# Side-chain changes in a minibinder against a flavin reductase-like protein

The target, a flavin reductase-like protein from Actinomycetes: MTTTAPNPLLGEDFRRAFRGYPAGVAIITAQGAAGPVGITSSSVASISADPAVLGFSLQALRGSAAEIAVASSVLVHLLTADNVALARRFAASGNTRFGVDTAWSTLGSGEPLLHDTGTVLRCTPLTRTEVGQALVVTAAVTEIHDAESLAAPLVYQNRSYHCVSAWTALP

The starting binder, 68 residues long: NEEFDRELERLVRELEEYGRERLAERKVQRYEELKKRGASDERFENFLVFIRGTVKILRERAEARRRQ

In silico complex, binder last:
């Protein structure tokens, strides 16, 4: 691996490039030391189907992200168009994510489940790789739960939320 | 254990009564699939939590329609 000198203009260009790149939106939840934690993520990716493995990144290891980084099990909620308010709640700092306005329950296995979302994947981390201030996590998928919301999948692009449907499909 | 089994059976029966709702139909089909595959107790316990949430959503939708 070759180290290069810092380039602050490259970091800005990088952020601009990925701002335009559409991404699916998820919320990752875990049981933390002081209660349930969760964060909105646009970095969830399919890695392998057999074995079933997904990956995601955690950009800063503070607060909820730090708890998720060390959790032995997490839930990944793939969000739908009905979940924009939920996505904003779990992305914003300084709010109560698991308060009275959030519909959630604890699974028998201990993880906090958010209701009325898309597909939910129960995951056990496999690898945790530090890259600068970020952590890249791969995780085995051990359970898949069918969506409670049947709305279109949620997409984030250019700082806005969007959805896709059969009407936007290209031949 | 026995309490979980009774609650799961009751909630699945309630879902069957919403049978024309796609959400209910999908959850009943998933329950039947889990039974056919002989899923572990842990998977059924997690599924029960998921099903409680689904039933609550459907009850709230049904109640909202009655208020119109």
């Amino acid at each position: 691996m070759t180290t290069t000198a810092p380039n602050p203009l490259l970091g800005e260009d990088f952020r601009r490039a990925f701002r335009g790149y559409p991404a699916g939106v998820a919320i990752i939840t875990a049981q933390g030391a002081a209660g349930p934690v969760g964060i909105t993520s646009s970095s969830v990716a399919s890695i392998s189907a057999d074995p079933a493995v997904l990956g995601f990144s955690l950009q800063a290891l503070r607060g909820s992200a730090a708890e998720i980084a060390v959790a032995s099990s997490v839930l990944v909620h793939l969000l739908t168009a009905d979940n924009v308010a939920l996505a904003r709640r779990f992305a914003a700092s300084g709010n109560t994510r698991f308060g009275v306005d959030t519909a959630w329950s604890t699974l028998g296995s201990g993880e906090p489940l958010l209701h009325d979302t898309g597909t939910v994947l129960r995951c056990t981390p496999l690898t945790r790789t530090e890259v600068g201030q970020a952590l890249v996590v791969t995780a085995a998928v051990t359970e898949i739960h069918d969506a409670e919301s049947l709305a279109a999948p949620l997409v984030y692009q250019n700082r806005s939320y969007h959805c896709v449907s059969a009407w936007t499909a290209l031949p | 254990n026995e309490e979980f089994d009774r609650e799961l059976e009751r909630l699945v029966r309630e879902l069957e009564e919403y049978g024309r709702e796609r959400l209910a139909e999908r959850k009943v089909q998933r329950y039947e699939e889990l039974k056919k595959r002989g899923a572990s107790d842990e998977r059924f316990e997690n599924f029960l939590v998921f099903i409680r949430g689904t039933v609550k959503i459907l009850r709230e939708r049904a109640e909202a329609r009655r208020r119109q």

The target site combines strand residues, including Leu107, Leu113 and Glu143 to His145, with loops carrying Gly108, Ser109, Asp116 and Asp146 to Glu148. The binder meets it with helices 2 and 3.

All structures and binding outcomes here come from computation, not from experiments. Each mutant is made from and compared with the reference, the best design so far.

## Arg30 to Met, Arg43 to His, Asn46 to Trp

What follows from replacing these polar interface residues?

Result: Predicted affinity decreases sharply. In the reference, Arg30 hydrogen-bonds to the backbone of target Ile144, Arg43 rests against target Glu143, and Asn46 hydrogen-bonds to target Gly108, Ser109 and Glu143. The mutant cannot be placed reliably. Lost hydrogen bonds are a plausible cause, but no change is isolated.

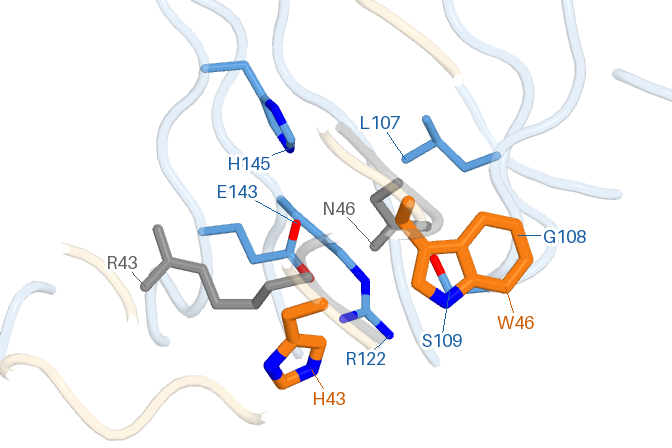
Asn46 to Trp and Arg43 to His are overlaid on the reference pose, with old side chains gray, new ones orange, and target residues, including Ser109 and Glu143, blue. Here and below, any dashes link polar atoms that lie close in one sampled model; only those that persist from model to model count as bonds in the text.

## Thr54 to Lys

How does a long, positive side chain fare here in helix 3?

Result: It brings a large predicted loss. Thr54 hydrogen-bonds to target Glu148. Although lysine could in principle pair with that acid, no dependable binding pose emerges.

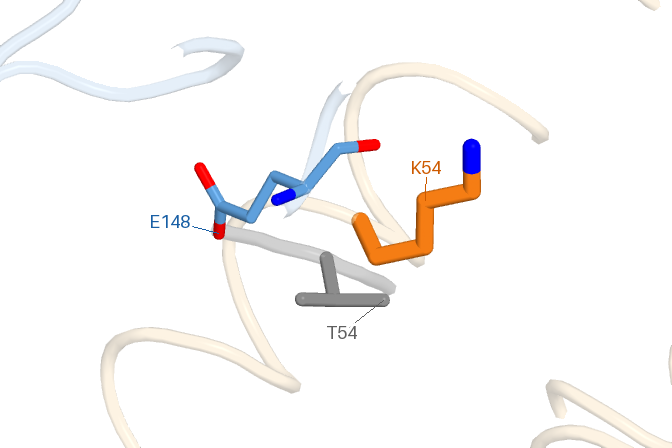
Thr54 to Lys is overlaid on the reference pose beside target Glu148.

## Arg43 to Gln

What does a neutral amide do at this helix 3 position?

Result: Predicted affinity increases, and this mutant becomes the reference. Gln43 lies against target Glu143 as arginine did. Elsewhere, binder Lys27 gains a salt bridge to target Glu148 while binder Leu23 loses contact with it, so the benefit may come from the interface resettling.

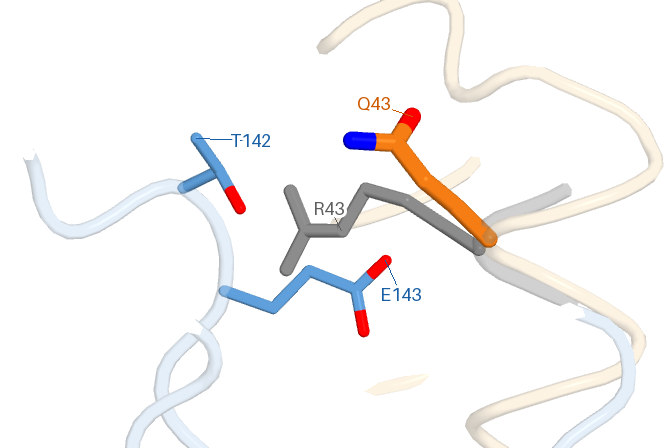
Arg43 to Gln is shown with target Thr142 and Glu143.

## Asn1 to Ser, Lys27 to Ala, Glu60 to Arg

How does the binder respond to a new first residue and altered charges?

Result: By the model, it is more likely to bind, and all three changes are kept. Positions 1 and 60 make no lasting target contact, and Ala27 gives up the salt bridge. Binder Arg20 now hydrogen-bonds to the backbone of target Ala147, while binder Leu23 and Arg26 settle against target Ala147 and Glu148, respectively. This new hold on the loop may outweigh the lost contacts.

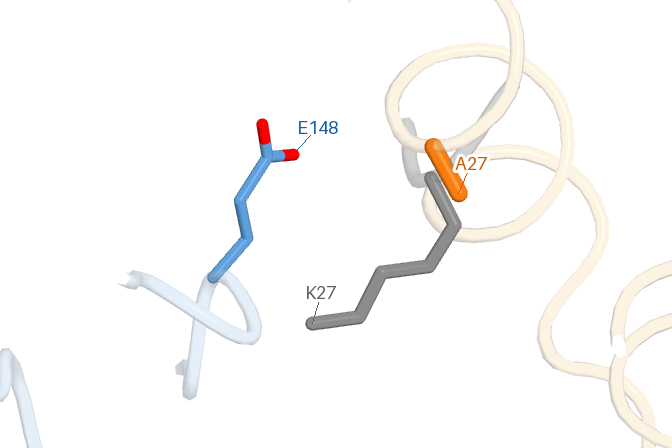
Lys27 to Ala is shown with target Glu148.

## Arg30 to Met, Asn46 to His, Phe47 to Ile

What happens when these residues facing the target's strands change together?

Result: The mutant is far less likely to bind, by the model, and has no reliable placement. The hydrogen-bonding side chains of Arg30 and Asn46 are gone, as is the Phe47 ring that lay against target His145. Their separate effects are unknown.

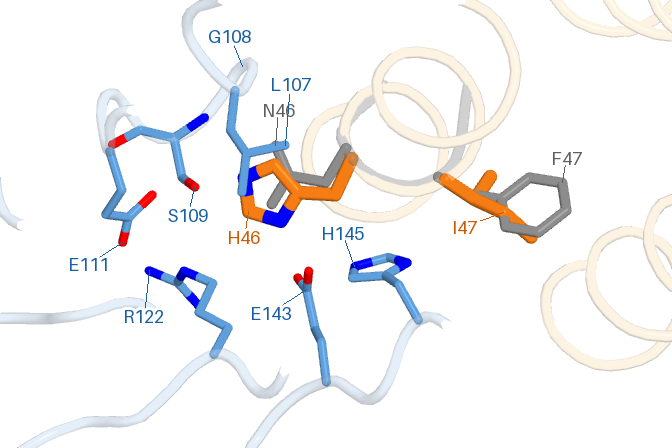
Asn46 to His and Phe47 to Ile are overlaid on the reference pose near target Ser109, Glu143 and His145.

## Phe50 to Trp

How does a larger ring fare in the middle of helix 3?

Result: Predicted affinity decreases. Both rings contact target Leu113, His145, Asp146 and Ala147, so the contacts do not explain the loss. Tryptophan may fit the same space less comfortably.

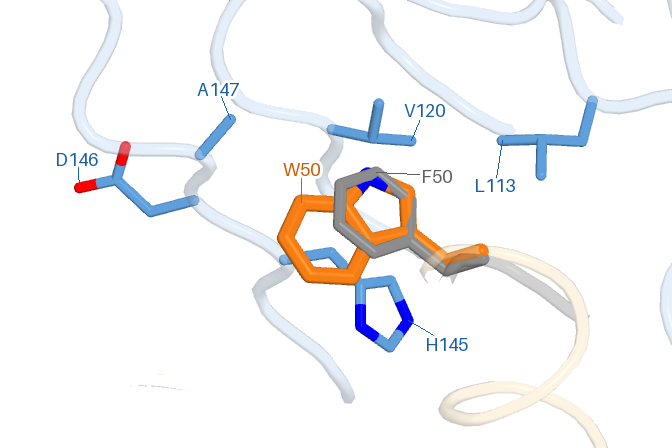
Phe50 to Trp is shown among target Leu113, Val120, His145, Asp146 and Ala147.

## Glu45 to Ser, Phe47 to Asn, Ile57 to Ser

What do smaller, polar residues do along helix 3?

Result: Predicted affinity is essentially unchanged, and the reference stays. Ser45 and Asn47 only graze target Gly108 and His145, where their predecessors packed. Ser57 trades packing against target His115 and Asp116 for a hydrogen bond to Asp116, and binder Phe50 gains contact with target Val120. These effects may cancel.

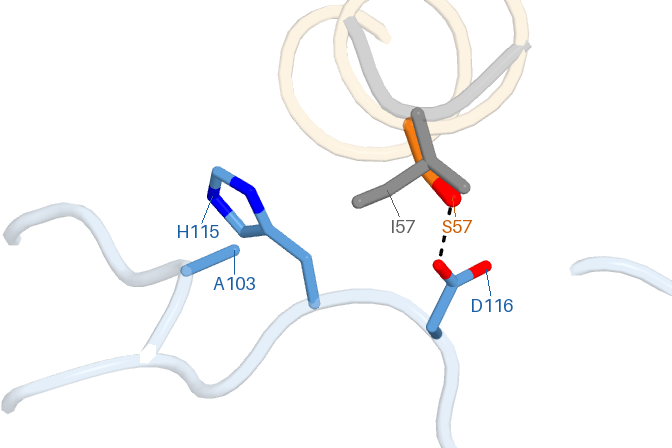
Ile57 to Ser is shown with target Ala103, His115 and Asp116.

## Leu23 to Gln, Asn46 to Met, Arg61 to Thr

What comes of changing polarity on both interface helices?

Result: The predicted loss is large, with no trustworthy pose. In the reference, Leu23 touches target Ala147 and Arg61 forms a salt bridge with target Asp116. Threonine lacks that charge, and methionine cannot reproduce the hydrogen bonds of Asn46. Any of the changes could contribute.

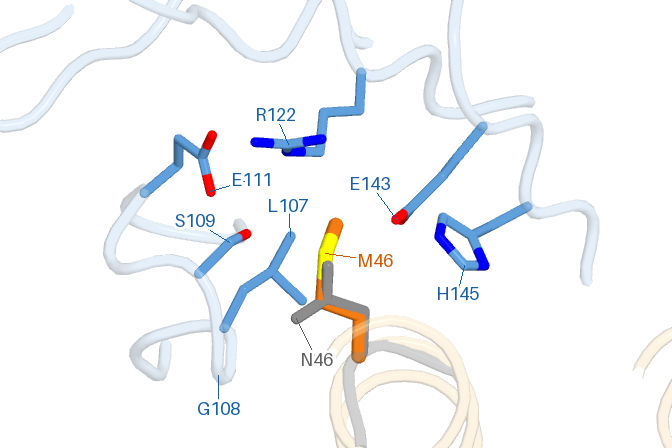
Asn46 to Met is overlaid on the reference pose near target Gly108, Ser109 and Glu143.

## Phe50 to Val, Thr54 to Lys, Arg61 to Lys

How does helix 3 respond to a valine and two lysines?

Result: Predicted affinity decreases greatly. Val50 still touches target Leu113 and His145 but no longer reaches Asp146 or Ala147. Lys54 leans on target Glu148, and Lys61 keeps the salt bridge to target Asp116. Binder Arg20 and Leu23 also release target Ala147, suggesting a poorer fit to that loop.

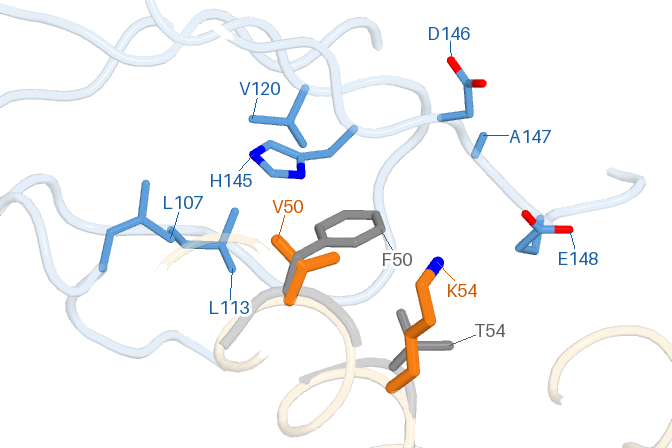
Phe50 to Val and Thr54 to Lys are shown with target Leu113 and His145 through Glu148.

## Glu42 to Gln, Val49 to Ile, Phe50 to Val

What if a charge is removed and neighboring hydrophobic residues are resized?

Result: The model makes binding far less likely and finds no convincing pose. In the reference, Glu42 lies against target Ser109 and Val49 against target Leu107. Losing the Phe50 ring is a reasonable suspect, although valine is never tested alone there.

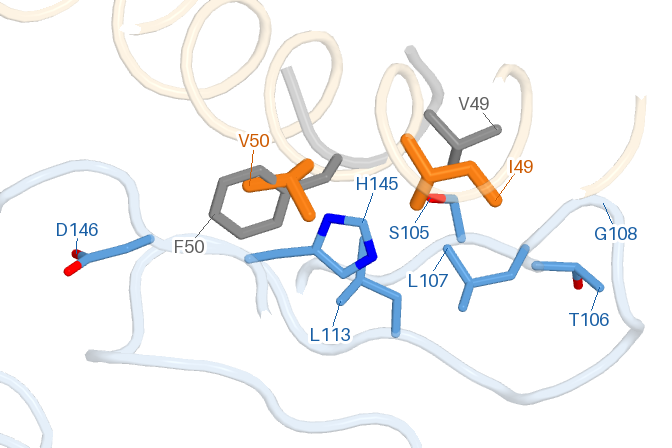
Phe50 to Val and Val49 to Ile are overlaid on the reference pose near target Leu107, Leu113 and His145.

## Glu21 to Pro, Val49 to Ile, Thr54 to Lys

How does a proline in helix 2 combine with larger residues in helix 3?

Result: The combination gives a predicted loss. Position 21 stays clear of the target, though proline can distort a helix, and Ile49 retains contact with target Leu107. Lys54 hydrogen-bonds to the backbone of target Thr117, but binder Arg20 and Arg26 lose their holds on target Ala147 and Glu148, which may cost more.

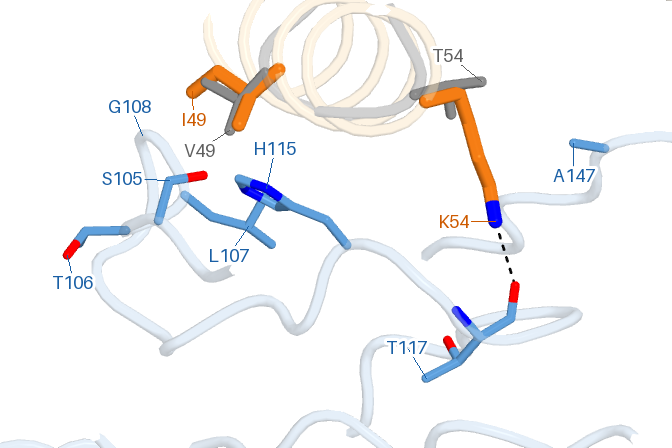
Val49 to Ile and Thr54 to Lys are shown with target Leu107, Thr117 and Ala147.

## Thr54 to Lys in the current reference

What does lysine alone do now that Thr54 only brushes target Ala147?

Result: Predicted affinity decreases steeply. Lys54 gains a hydrogen bond to the backbone of target Thr117, but Arg20 loses its bond to target Ala147 and Arg26 its salt bridge to target Glu148. The long side chain probably disturbs how this loop meets the binder, so a new hydrogen bond need not be a net benefit.

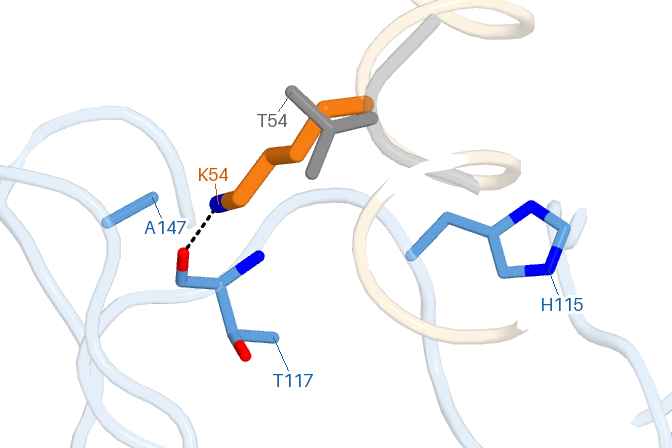
Thr54 to Lys is shown with target His115, Thr117 and Ala147.

## Glu3 to Ala

Does removing a charge from helix 1 matter?

Result: Predicted affinity holds about level, and the change is not kept. Neither side chain makes steady contact with the target.

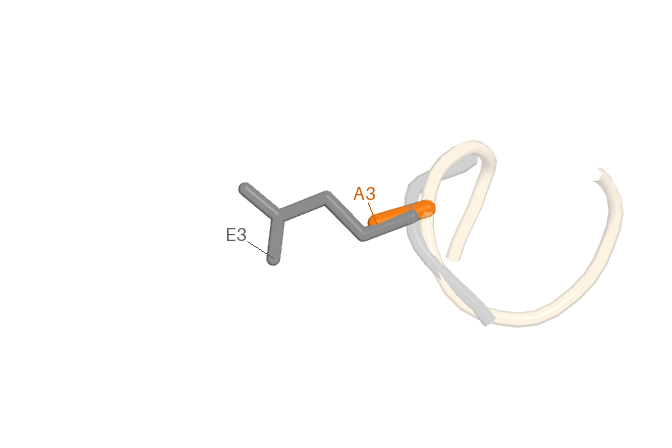
Glu3 to Ala is shown, with no target residue near enough to draw.

## Leu23 to Ile

What does moving a side-chain branch do in helix 2?

Result: This mutant is less likely to bind, by the model. Leucine sits against target Ala147, whereas isoleucine only skims Ala147 and Glu148, and binder Arg20 loses its hydrogen bond to Ala147. With size and hydrophobicity so similar, shape appears to matter.

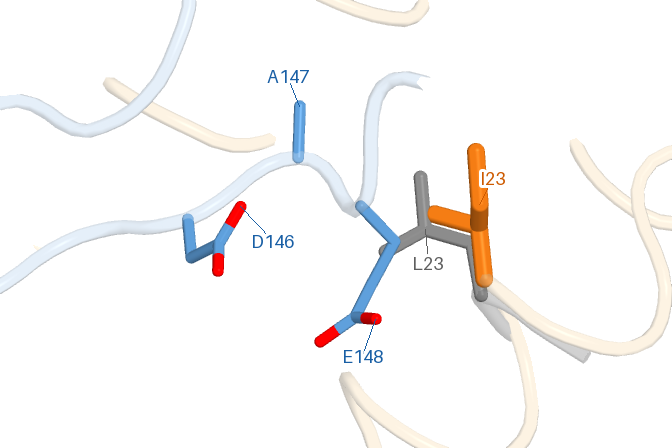
Leu23 to Ile is shown with target Asp146, Ala147 and Glu148.

## Arg26 to Glu, Asn46 to Leu, Arg61 to Pro

What follows from a charge reversal, a hydrophobic swap and a proline?

Result: A large predicted loss follows, and the binder adopts a different pose. Glu26 hydrogen-bonds to target Ser72, replacing arginine's salt bridge to target Glu148, while Leu46 and Pro61 make no stable target contact. Removing these polar anchors together probably unseats the binder.

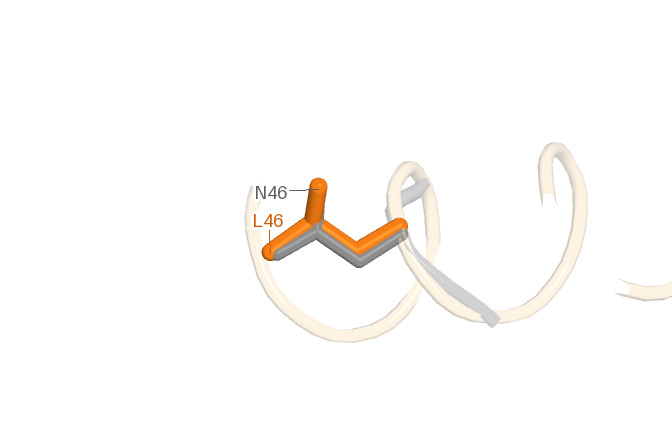
Asn46 to Leu is shown with the old binder overlaid on the new pose and no target residue near enough to draw.

## Glu2 to Ala, Arg59 to Lys, Arg61 to Lys

How do these changes toward the binder's ends fare?

Result: They give a predicted gain, and this mutant becomes the reference. Positions 2 and 59 remain off the interface, and Lys61 pairs with target Asp116 as arginine did. The contacts do not explain the gain or single out any change.

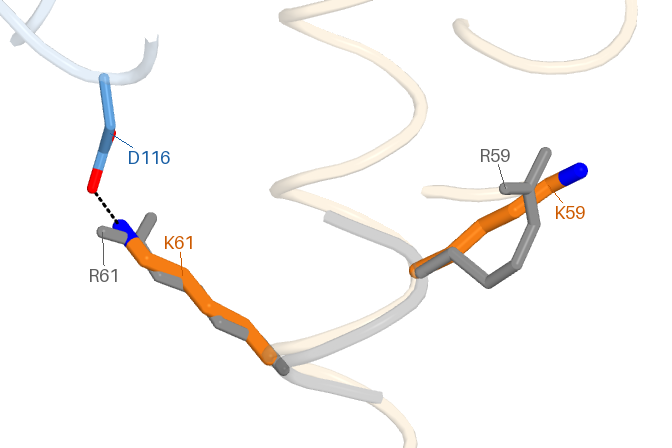
Arg61 to Lys and Arg59 to Lys are shown with target Asp116.

## The best design

The best design carries Asn1 to Ser, Glu2 to Ala, Lys27 to Ala, Arg43 to Gln, Arg59 to Lys, Glu60 to Arg and Arg61 to Lys. Its interface is confidently predicted, and by the model it is far more likely to bind than the starting binder.

Its sequence: SAEFDRELERLVRELEEYGRERLAERAVQRYEELKKRGASDEQFENFLVFIRGTVKILKRKAEARRRQ

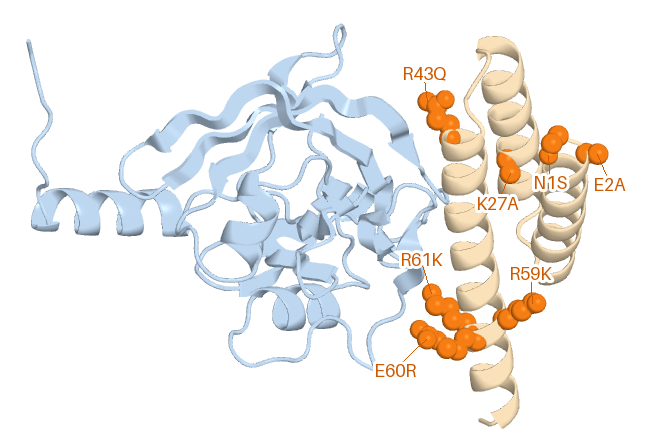
The final complex shows the target in pale blue and the binder in pale orange, with side chains that differ from the start as orange spheres.

## What this target wants from a binder

On helix 3, the predictions favor a compact amide, Asn46, bonding to target Gly108, Ser109 and Glu143. Every mutant replacing it suffers a large predicted loss, though each carries other changes. Beside it, Val49 covers target Leu107, and Phe50 spans target Leu113 and His145 to Ala147. Position 54 favors threonine over lysine, and either lysine or arginine at 61 can pair with target Asp116.

In and near helix 2, the predictions favor Arg20, Leu23 and Arg26 holding target Ala147 and Glu148, with Arg30 bonding to the backbone of target Ile144. Binder positions 3, 45, 47 and 57 appear more tolerant.

The changes to avoid, by the model, are lysine at 54, tryptophan and probably valine at 50, isoleucine at 23, and combinations that put a larger or hydrophobic side chain in place of Asn46.